# Mutating a minibinder against an NTF2 family protein

The target is a nuclear transport factor 2 (NTF2) family protein from Xanthomonadales, or possibly one domain of it.

Target sequence: MRDPRAGRIGRQGDDIAFVPRDERLHGRTLEEVAMDRDQANALWKLEERFWLGSADFYAAHLAEHALMVLPPPAGMLDRQATIESIGAGARWRRVSFEARHAVTGSPTTAVLAYMAHAERDAPGSTYRAQCSSTYVHEQGQWRLLLHQQTPTAQTDADKG

The binder is a helical miniprotein of 90 residues.

Starting sequence: QRRREEERRELREEFFELVREFIELLEEMFRRNKRRGTKRFSFDDLELLAEIYAELEHLRRELNALGDGAADYFMRLAQRLFRQFYRRRR

Here is the predicted structure of the unmutated complex.
Amino acid sequence: MRDPRAGRIGRQGDDIAFVPRDERLHGRTLEEVAMDRDQANALWKLEERFWLGSADFYAAHLAEHALMVLPPPAGMLDRQATIESIGAGARWRRVSFEARHAVTGSPTTAVLAYMAHAERDAPGSTYRAQCSSTYVHEQGQWRLLLHQQTPTAQTDADKG
Amino acid sequence: QRRREEERRELREEFFELVREFIELLEEMFRRNKRRGTKRFSFDDLELLAEIYAELEHLRRELNALGDGAADYFMRLAQRLFRQFYRRRR
């Protein structure tokens, strides 16, 4: 199901990226590096497409040496293993992101960090994980270089 | 002593119920692979399996802390079954 307008995932839990600064802001820390809002929104849309997308999408948008860091028992998957696994079955029906952070260290690198909530069609078929993704910008395109997940326990608020 | 034994019994029941869930998911994943002719488990199924595995590992640690080491054997069995079905040794 696609989000309605005002209550959508992109608005809820959205940590607005802002222009990075070289100096400390009063009342803020320097630990968080902001990015342009439009760039951040584009990356969040790309992240969603990786959760929901096909093997063809992965083949087009994974970096050449991409790694997927899954927890046990599967562990680490390289680019080819990832594409084959994506193509081996159905994808999540829906995903949402909470506690979103988007930062950049250079014009060609970006990192997303978030809590994922993914659902299948069956009742009670949900998955929750703390995640990060590192993107590199190559030839006019962002490609996924590293994705990591750590399963987490769901709260009553997340499940209802 | 009795309270500790009751706690251990409840944790064991929860652990073995999750072992059953893990095995059932593995079997379903294997059946889907056979039906589709694929040699790798689907990515989304691996994510679900990892969630169950993380819960099993948590319960194993709690059971070990209560002096019940039986879960170690079943964790090794779960890993062996996964490798057998996943064919990582190809």
């Amino acid at each position: 199901m696609r989000d309605p307008r005002a209550g959508r995932i992109g608005r809820q839990g959205d940590d607005i990226a802002f222009v990075p600064r070289d100096e400390r802001l009063h009342g803020r820390t320097l630990e968080e590096v902001a990015m342009d809002r439009d760039q951040a929104n584009a990356l969040w849309k790309l992240e969603e497409r990786f959760w929901l997308g096909s093997a063809d999408f992965y083949a087009a948008h994974l970096a050449e040496h991409a790694l997927m860091v899954l927890p046990p028992p599967a562990g680490m998957l390289d680019r080819q293993a990832t594409i084959e696994s994506i193509g081996a079955g159905a994808r999540w029906r829906r995903v949402s992101f909470e506690a979103r952070h988007a930062v950049t260290g250079s014009p060609t690198t970006a990192v997303l960090a978030y809590m994922a909530h993914a659902e299948r069609d069956a009742p009670g078929s949900t998955y929750r994980a703390q995640c990060s993704s590192t993107y590199v910008h190559e030839q006019g395109q962002w490609r996924l270089l590293l994705h990591q997940q750590t399963p987490t326990a769901q709260t009553d608020a997340d499940k209802g | 002593q009795r309270r500790r034994e009751e706690e251990r019994r409840e944790l064991r029941e929860e652990f073995f119920e999750l072992v059953r869930e893990f095995i059932e998911l593995l079997e379903e994943m294997f059946r889907r692979n056979k039906r589709r002719g694929t040699k790798r488990f689907s990515f989304d199924d691996l994510e679900l399996l990892a969630e169950i595995y993380a819960e099993l590992e948590h319960l194993r640690r709690e059971l070990n802390a209560l002096g019940d080491g039986a879960a170690d054997y079943f964790m090794r069995l779960a890993q062996r079954l996964f490798r057998q079905f996943y064919r990582r040794r190809r």

The site on the target includes a proline-rich loop from L70 to A74 and a largely nonpolar patch formed by M68, L70, L77, T82, S85 and I86. Nearby lie the aromatic W92 and Y127, the polar Q149, and the charged E84, R91 and R120. The binder meets this surface mainly with its second helix and the loop leading into it.

All structures here are modeled, so every effect on binding is a prediction rather than a measurement. Each trial mutates the running best, initially the starting design, and is compared with it. Mutations always refer to the binder.

## Trial 1: R40Y and A50I

Loop residue R40 lies against the target's A81 and forms a salt bridge with its E84, while A50, in the second helix, touches the target's P71. With tyrosine and isoleucine in their places, the design is predicted to bind far worse. Y40 keeps the same neighbors without the salt bridge, I50 also reaches the target's A74, and the binder shifts. Lost charge pairing or crowding at the proline-rich loop could each be responsible.

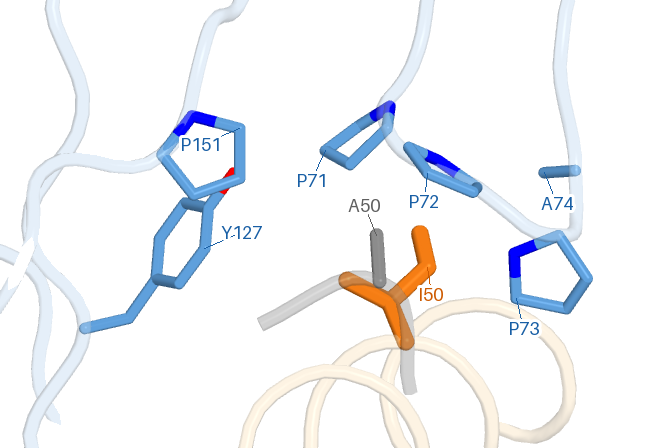
A50I near target P71 to A74, with the old side chain in gray, the new one in orange and target residues in blue. The close-ups each come from a single predicted structure, whose polar contacts are dashed; some don't hold up in repeat predictions, and the text doesn't count them.

## Trial 2: R40M

Methionine replaces the arginine that pairs with the target's E84. The result is a poorer predicted binder. M40 rests against the target's A81, E84 and S85, but the salt bridge is gone, as is the backbone hydrogen bond from binder F41 to target S85. Nonpolar contact apparently cannot substitute for a positive charge here.

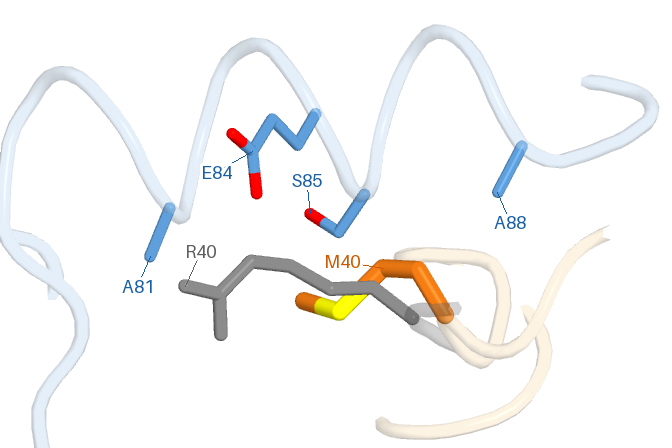
R40M beside target A81, E84, S85 and A88.

## Trial 3: L46F

L46, in the second helix, sits against the target's L70 and A74. Phenylalanine here is expected to make a much weaker binder. The ring extends to the target's L77 and S85, yet binder T38, R40 and F41 all give up contacts. The extra bulk probably displaces the loop that carries them.

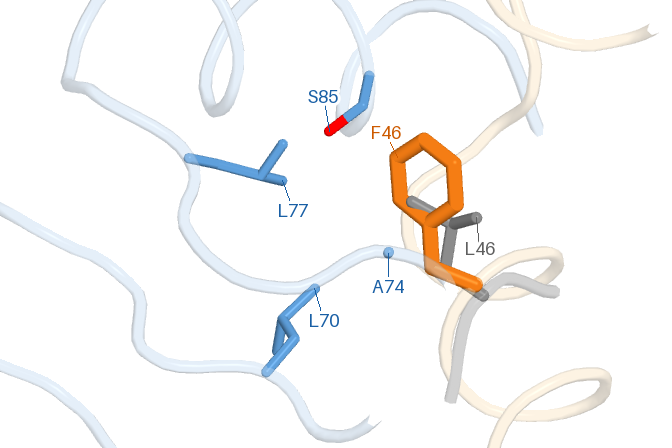
L46F among target L70, A74, L77 and S85.

## Trial 4: S42I and L48Y

Loop residue S42 touches the target's A88 and G89, and L48, in the second helix, meets the target's W92 and R120. Enlarging both leaves the design far less likely to bind, by the model. It has no reliable placement on the target, so contacts cannot tell us which mutation is at fault.

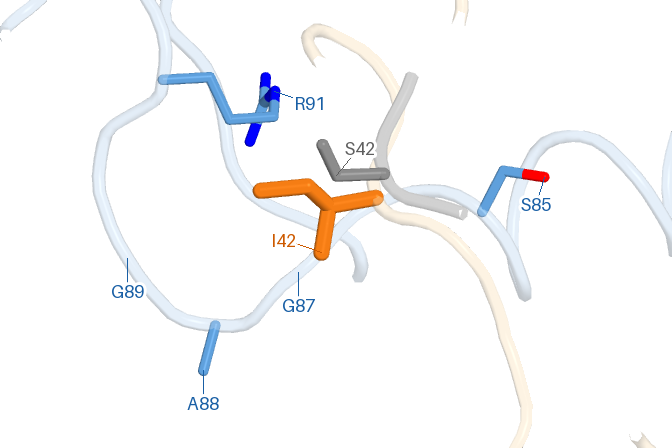
S42I near target S85, A88, G89 and R91.

## Trial 5: F22M and L49H

F22 in the first helix and L49 in the second both lean on the target's P73. Changing them to methionine and histidine gives a much poorer predicted binder. H49 still meets the proline, but M22 makes no lasting contact, and a new one between binder H58 and target A153 comes with losses elsewhere. A weaker hydrophobic cover over P73 is a plausible cause, though the mutations cannot be separated.

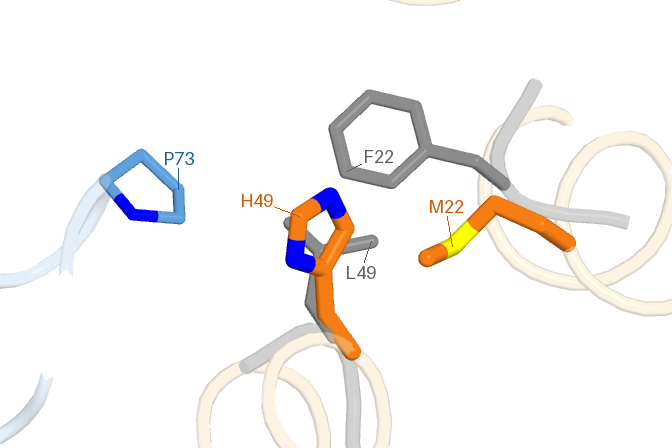
L49H and F22M around target P73.

## Trial 6: F43R and Y53F

F43, at the start of the second helix, nestles into the target's nonpolar patch and makes a main-chain hydrogen bond with its S85. Farther along, Y53 covers the target's P72 and P73. The double mutant is predicted to bind much worse, and its position on the target is uncertain. I suspect the charge introduced among nonpolar residues more than the lost hydroxyl, but that rests on chemistry alone.

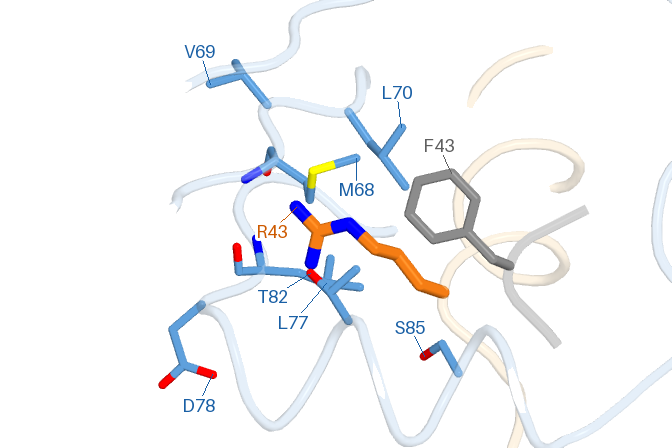
F43R, laid onto the earlier design's pose, with target M68, L70, L77, T82 and S85.

## Trial 7: F22L and F43W

Leucine replaces F22 beside the target's P73, and tryptophan replaces F43 in the nonpolar patch. By the model, this variant is much less likely to bind. W43 retains the phenylalanine's contacts, whereas L22 no longer holds the proline. The indole may fit awkwardly, the ring at position 22 may be missed, or both.

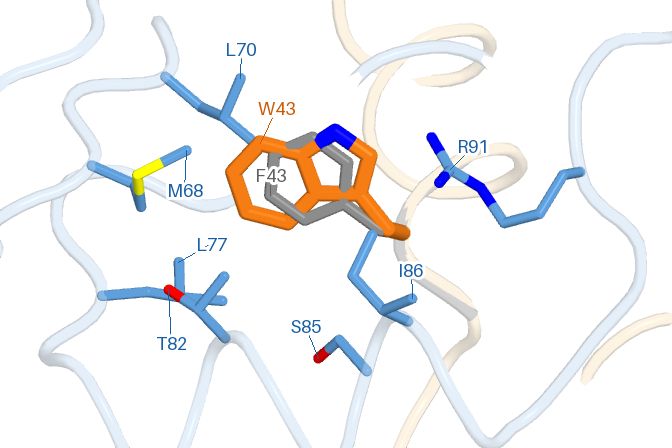
F43W among target M68, L70, L77, T82, S85 and I86.

## Trial 8: D44E

D44, in the second helix, forms a salt bridge with the target's R91 and hydrogen bonds with its W92 and R120. Lengthened by a methylene, it yields a design expected to be a weaker binder. E44 keeps the salt bridge and the bond to the W92 backbone but loses those to the W92 side chain and R120. Since the charge is unchanged, the longer side chain probably fits less well.

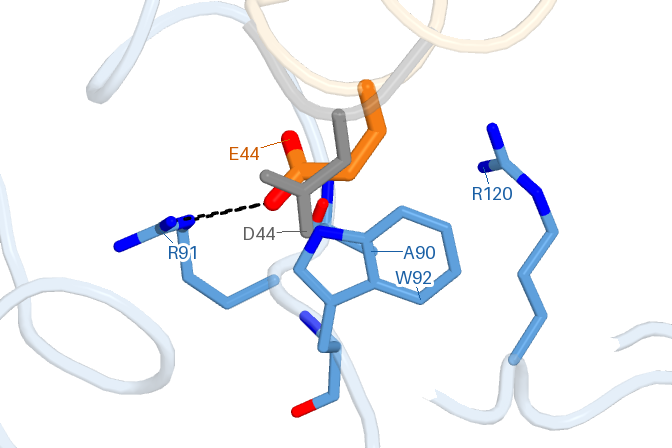
D44E beside target R91, W92 and R120.

## Trial 9: F82I

The binder's F82 reaches from the third helix to the target's P73 and A74. With isoleucine there, the design is predicted to bind worse. I82 touches only P73, suggesting that a shorter, branched side chain cannot span this loop as the ring does.

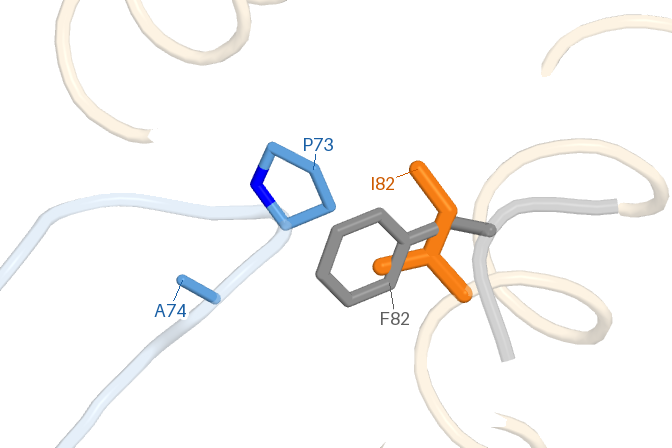
F82I next to target P73 and A74.

## Trial 10: D44N and E51P

Asparagine removes the charge that D44 offers the target's R91, and proline replaces E51, a second-helix residue lying against the target's Y127. Predicted binding is about the same, and neither mutation is kept. N44 loses the salt bridge but touches the target's W92 and hydrogen bonds to its R120, while P51 adds contact with the target's P151. Either the salt bridge matters little or the mutations offset each other.

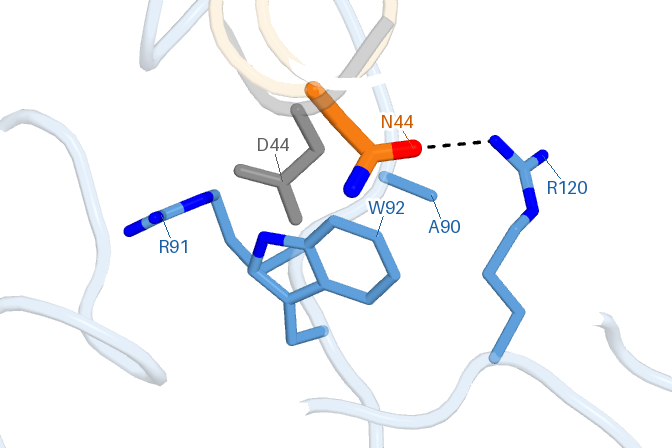
D44N with target R91, W92 and R120.

## Trial 11: F43Y

This mutation adds a hydroxyl to the ring seated among the target's M68, L70, L77 and I86. The design is a better predicted binder and becomes the running best. Y43 preserves the phenylalanine's contacts, including the main-chain bond to target S85. The only addition is a like-charge approach between binder R32 and target R120, so the contacts do not explain the gain. Perhaps the hydroxyl suits the polar edge of the patch.

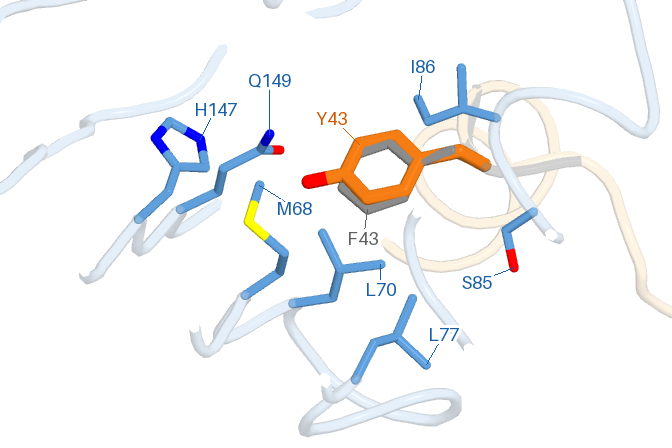
F43Y among target M68, L70, L77, I86, H147 and Q149.

## Trial 12: T38K and F82G

In the design now carrying Y43, loop residue T38 touches the target's A88, and F82 covers the target's P73 and A74. Substituting lysine and glycine makes binding less likely, by the model. K38 still meets A88, but G82 only grazes P73, and binder F22 loses that proline too. Although binder Y86 picks up A74, the missing ring is the likelier cause, given the result with F82I.

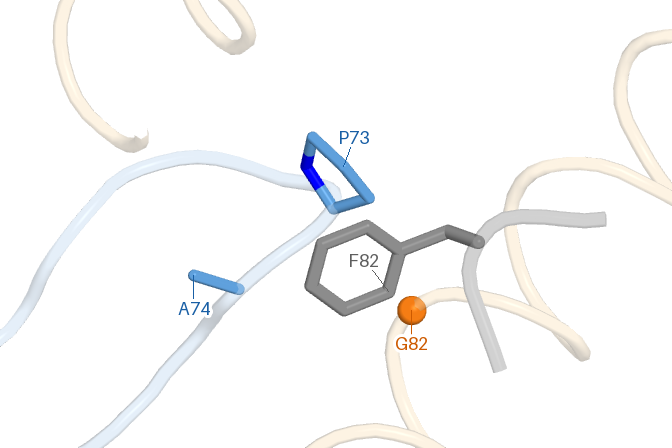
F82G beside target P73 and A74.

## Trial 13: L48M

L48, against the target's W92 and R120, becomes the more flexible methionine. The model finds essentially no difference in binding, so leucine stays. M48 keeps W92 but leaves R120, and binder D44 loses its hydrogen bond to the W92 side chain. Neither interaction seems decisive.

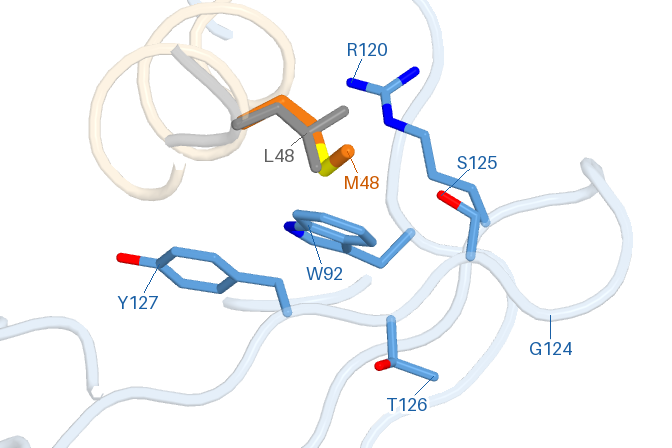
L48M near target W92, R120 and Y127.

## Trial 14: F22M and Y43T

Methionine replaces F22 at the target's P73, and threonine replaces Y43 in the nonpolar patch. A far weaker binder is expected, and the model settles on no dependable arrangement of the complex. Threonine is probably too small for the patch, but F22M also appeared in an earlier, much poorer predicted binder and may share the blame.

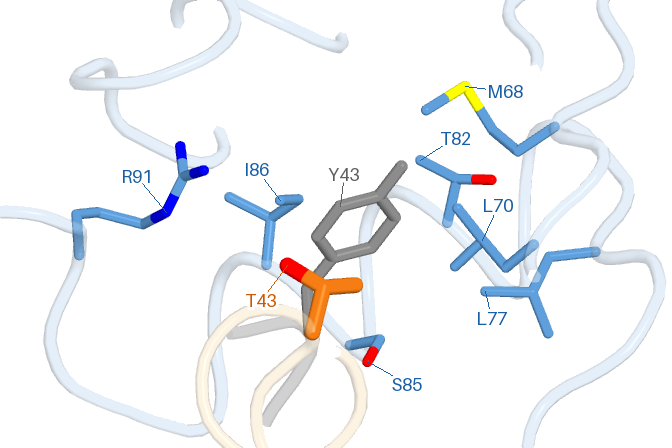
Y43T with target M68, L70, L77, T82, S85 and I86.

## Trial 15: A50F

The methyl group of A50, which touches the target's P71, gains a phenyl ring. This design is predicted to bind far worse. F50 spreads across the target's L70, P71, P73 and A74, while binder L46 loses L70 and binder D44 loses a hydrogen bond to target W92. As may have happened with isoleucine, bulk seems to crowd the helix where it passes the proline-rich loop.

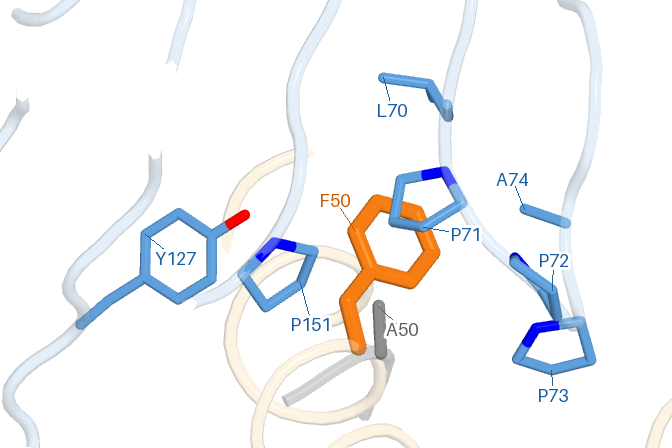
A50F beside target L70 to A74, Y127 and P151.

## Trial 16: E47Q and A50G

E47, in the second helix, hydrogen bonds to the target's W92 and Q149 and lies against its Y127. It becomes glutamine, while A50, beside the target's P71, becomes glycine. Together they give what is expected to be a stronger binder, and both join Y43 in the running best.

Q47 keeps the hydrogen bonds and also rests against W92. G50 skims the target's P71, P72, P73 and P151, and binder Y43 gains a hydrogen bond to target Q149. A neutral amide may be easier to bury than a carboxylate, and glycine may let the helix settle closer, but neither mutation is tested alone.

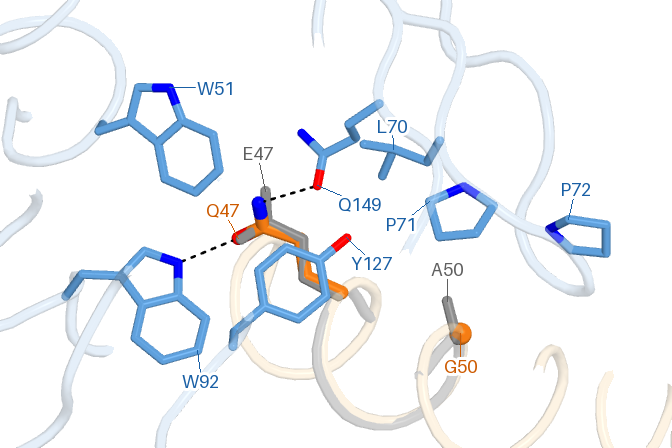
E47Q and A50G with target P71, P72, W92, Y127 and Q149.

## Trial 17: D44A

Alanine removes the D44 carboxylate, which pairs with the target's R91 and hydrogen bonds to its W92. The design is predicted to bind about as well as the running best, which retains aspartate. A44 simply touches W92, and the salt bridge from binder D45 to target R120 also disappears. These polar interactions may only just repay the cost of taking charged groups out of water.

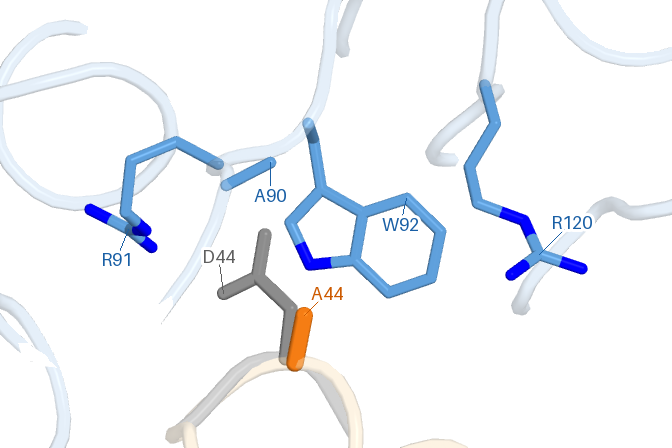
D44A near target R91, W92 and R120.

## Trial 18: R36K

In the running best, R36 of the first helix donates a hydrogen bond to the backbone of the target's A88. Lysine leaves predicted binding practically unchanged and is not carried forward. K36 merely brushes A88, and binder D45 again loses its salt bridge with target R120, which suggests that both interactions are dispensable.

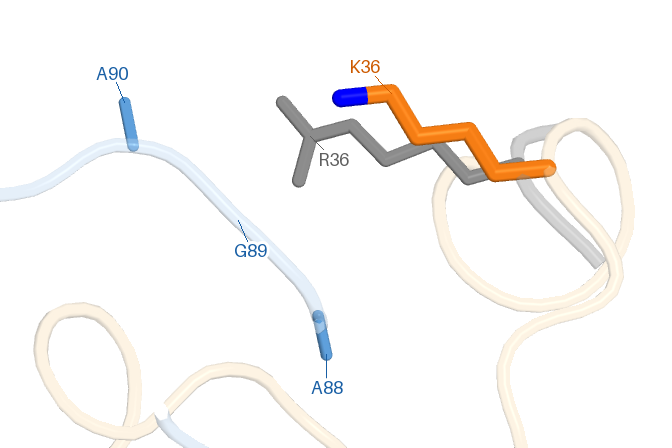
R36K beside target A88, G89 and A90.

## The design with F43Y, E47Q and A50G

The overall best is the design from trial 16. It is a better predicted binder than the starting design, and its interface is modeled with confidence.

Final sequence: QRRREEERRELREEFFELVREFIELLEEMFRRNKRRGTKRFSYDDLQLLGEIYAELEHLRRELNALGDGAADYFMRLAQRLFRQFYRRRR

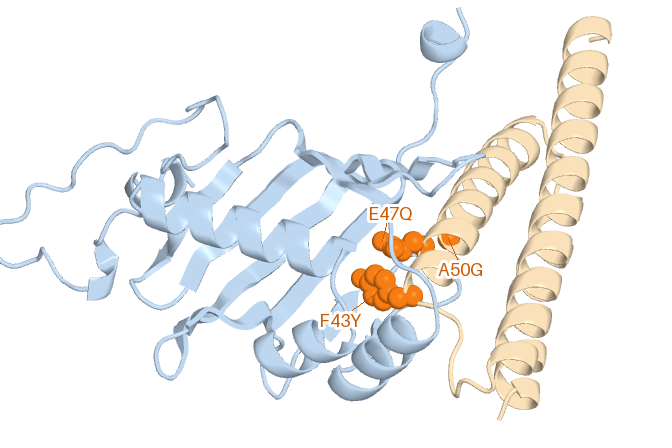
The final complex, with the target in pale blue, the binder in pale orange and the changes F43Y, E47Q and A50G as orange spheres.

## What this target wants from a binder

The predictions favor a closely fitting second helix, anchored by an aromatic ring at binder position 43 in the target's nonpolar patch. Tyrosine does best among the residues tried and can also hydrogen bond to the target's Q149. Designs with arginine, threonine or tryptophan there fare much worse in the model, though each carries a second mutation.

Along that helix, the model prefers leucine to phenylalanine at 46, and favors glutamine at 47 combined with glycine at 50. Around the target's P73 it favors a hydrophobic cover from binder F22, L49, Y53 and F82, with the clearest evidence for F82. Arginine at 40 appears useful opposite the target's E84, whereas the charge at 44 seems optional and positions 36 and 48 accept conservative changes.

The predictions argue against stripping rings from the proline cover, neutralizing position 40 or lengthening 44 to glutamate. They weigh especially against added bulk at 46 and 50, where larger side chains touch more of the target yet cost their neighbors contacts.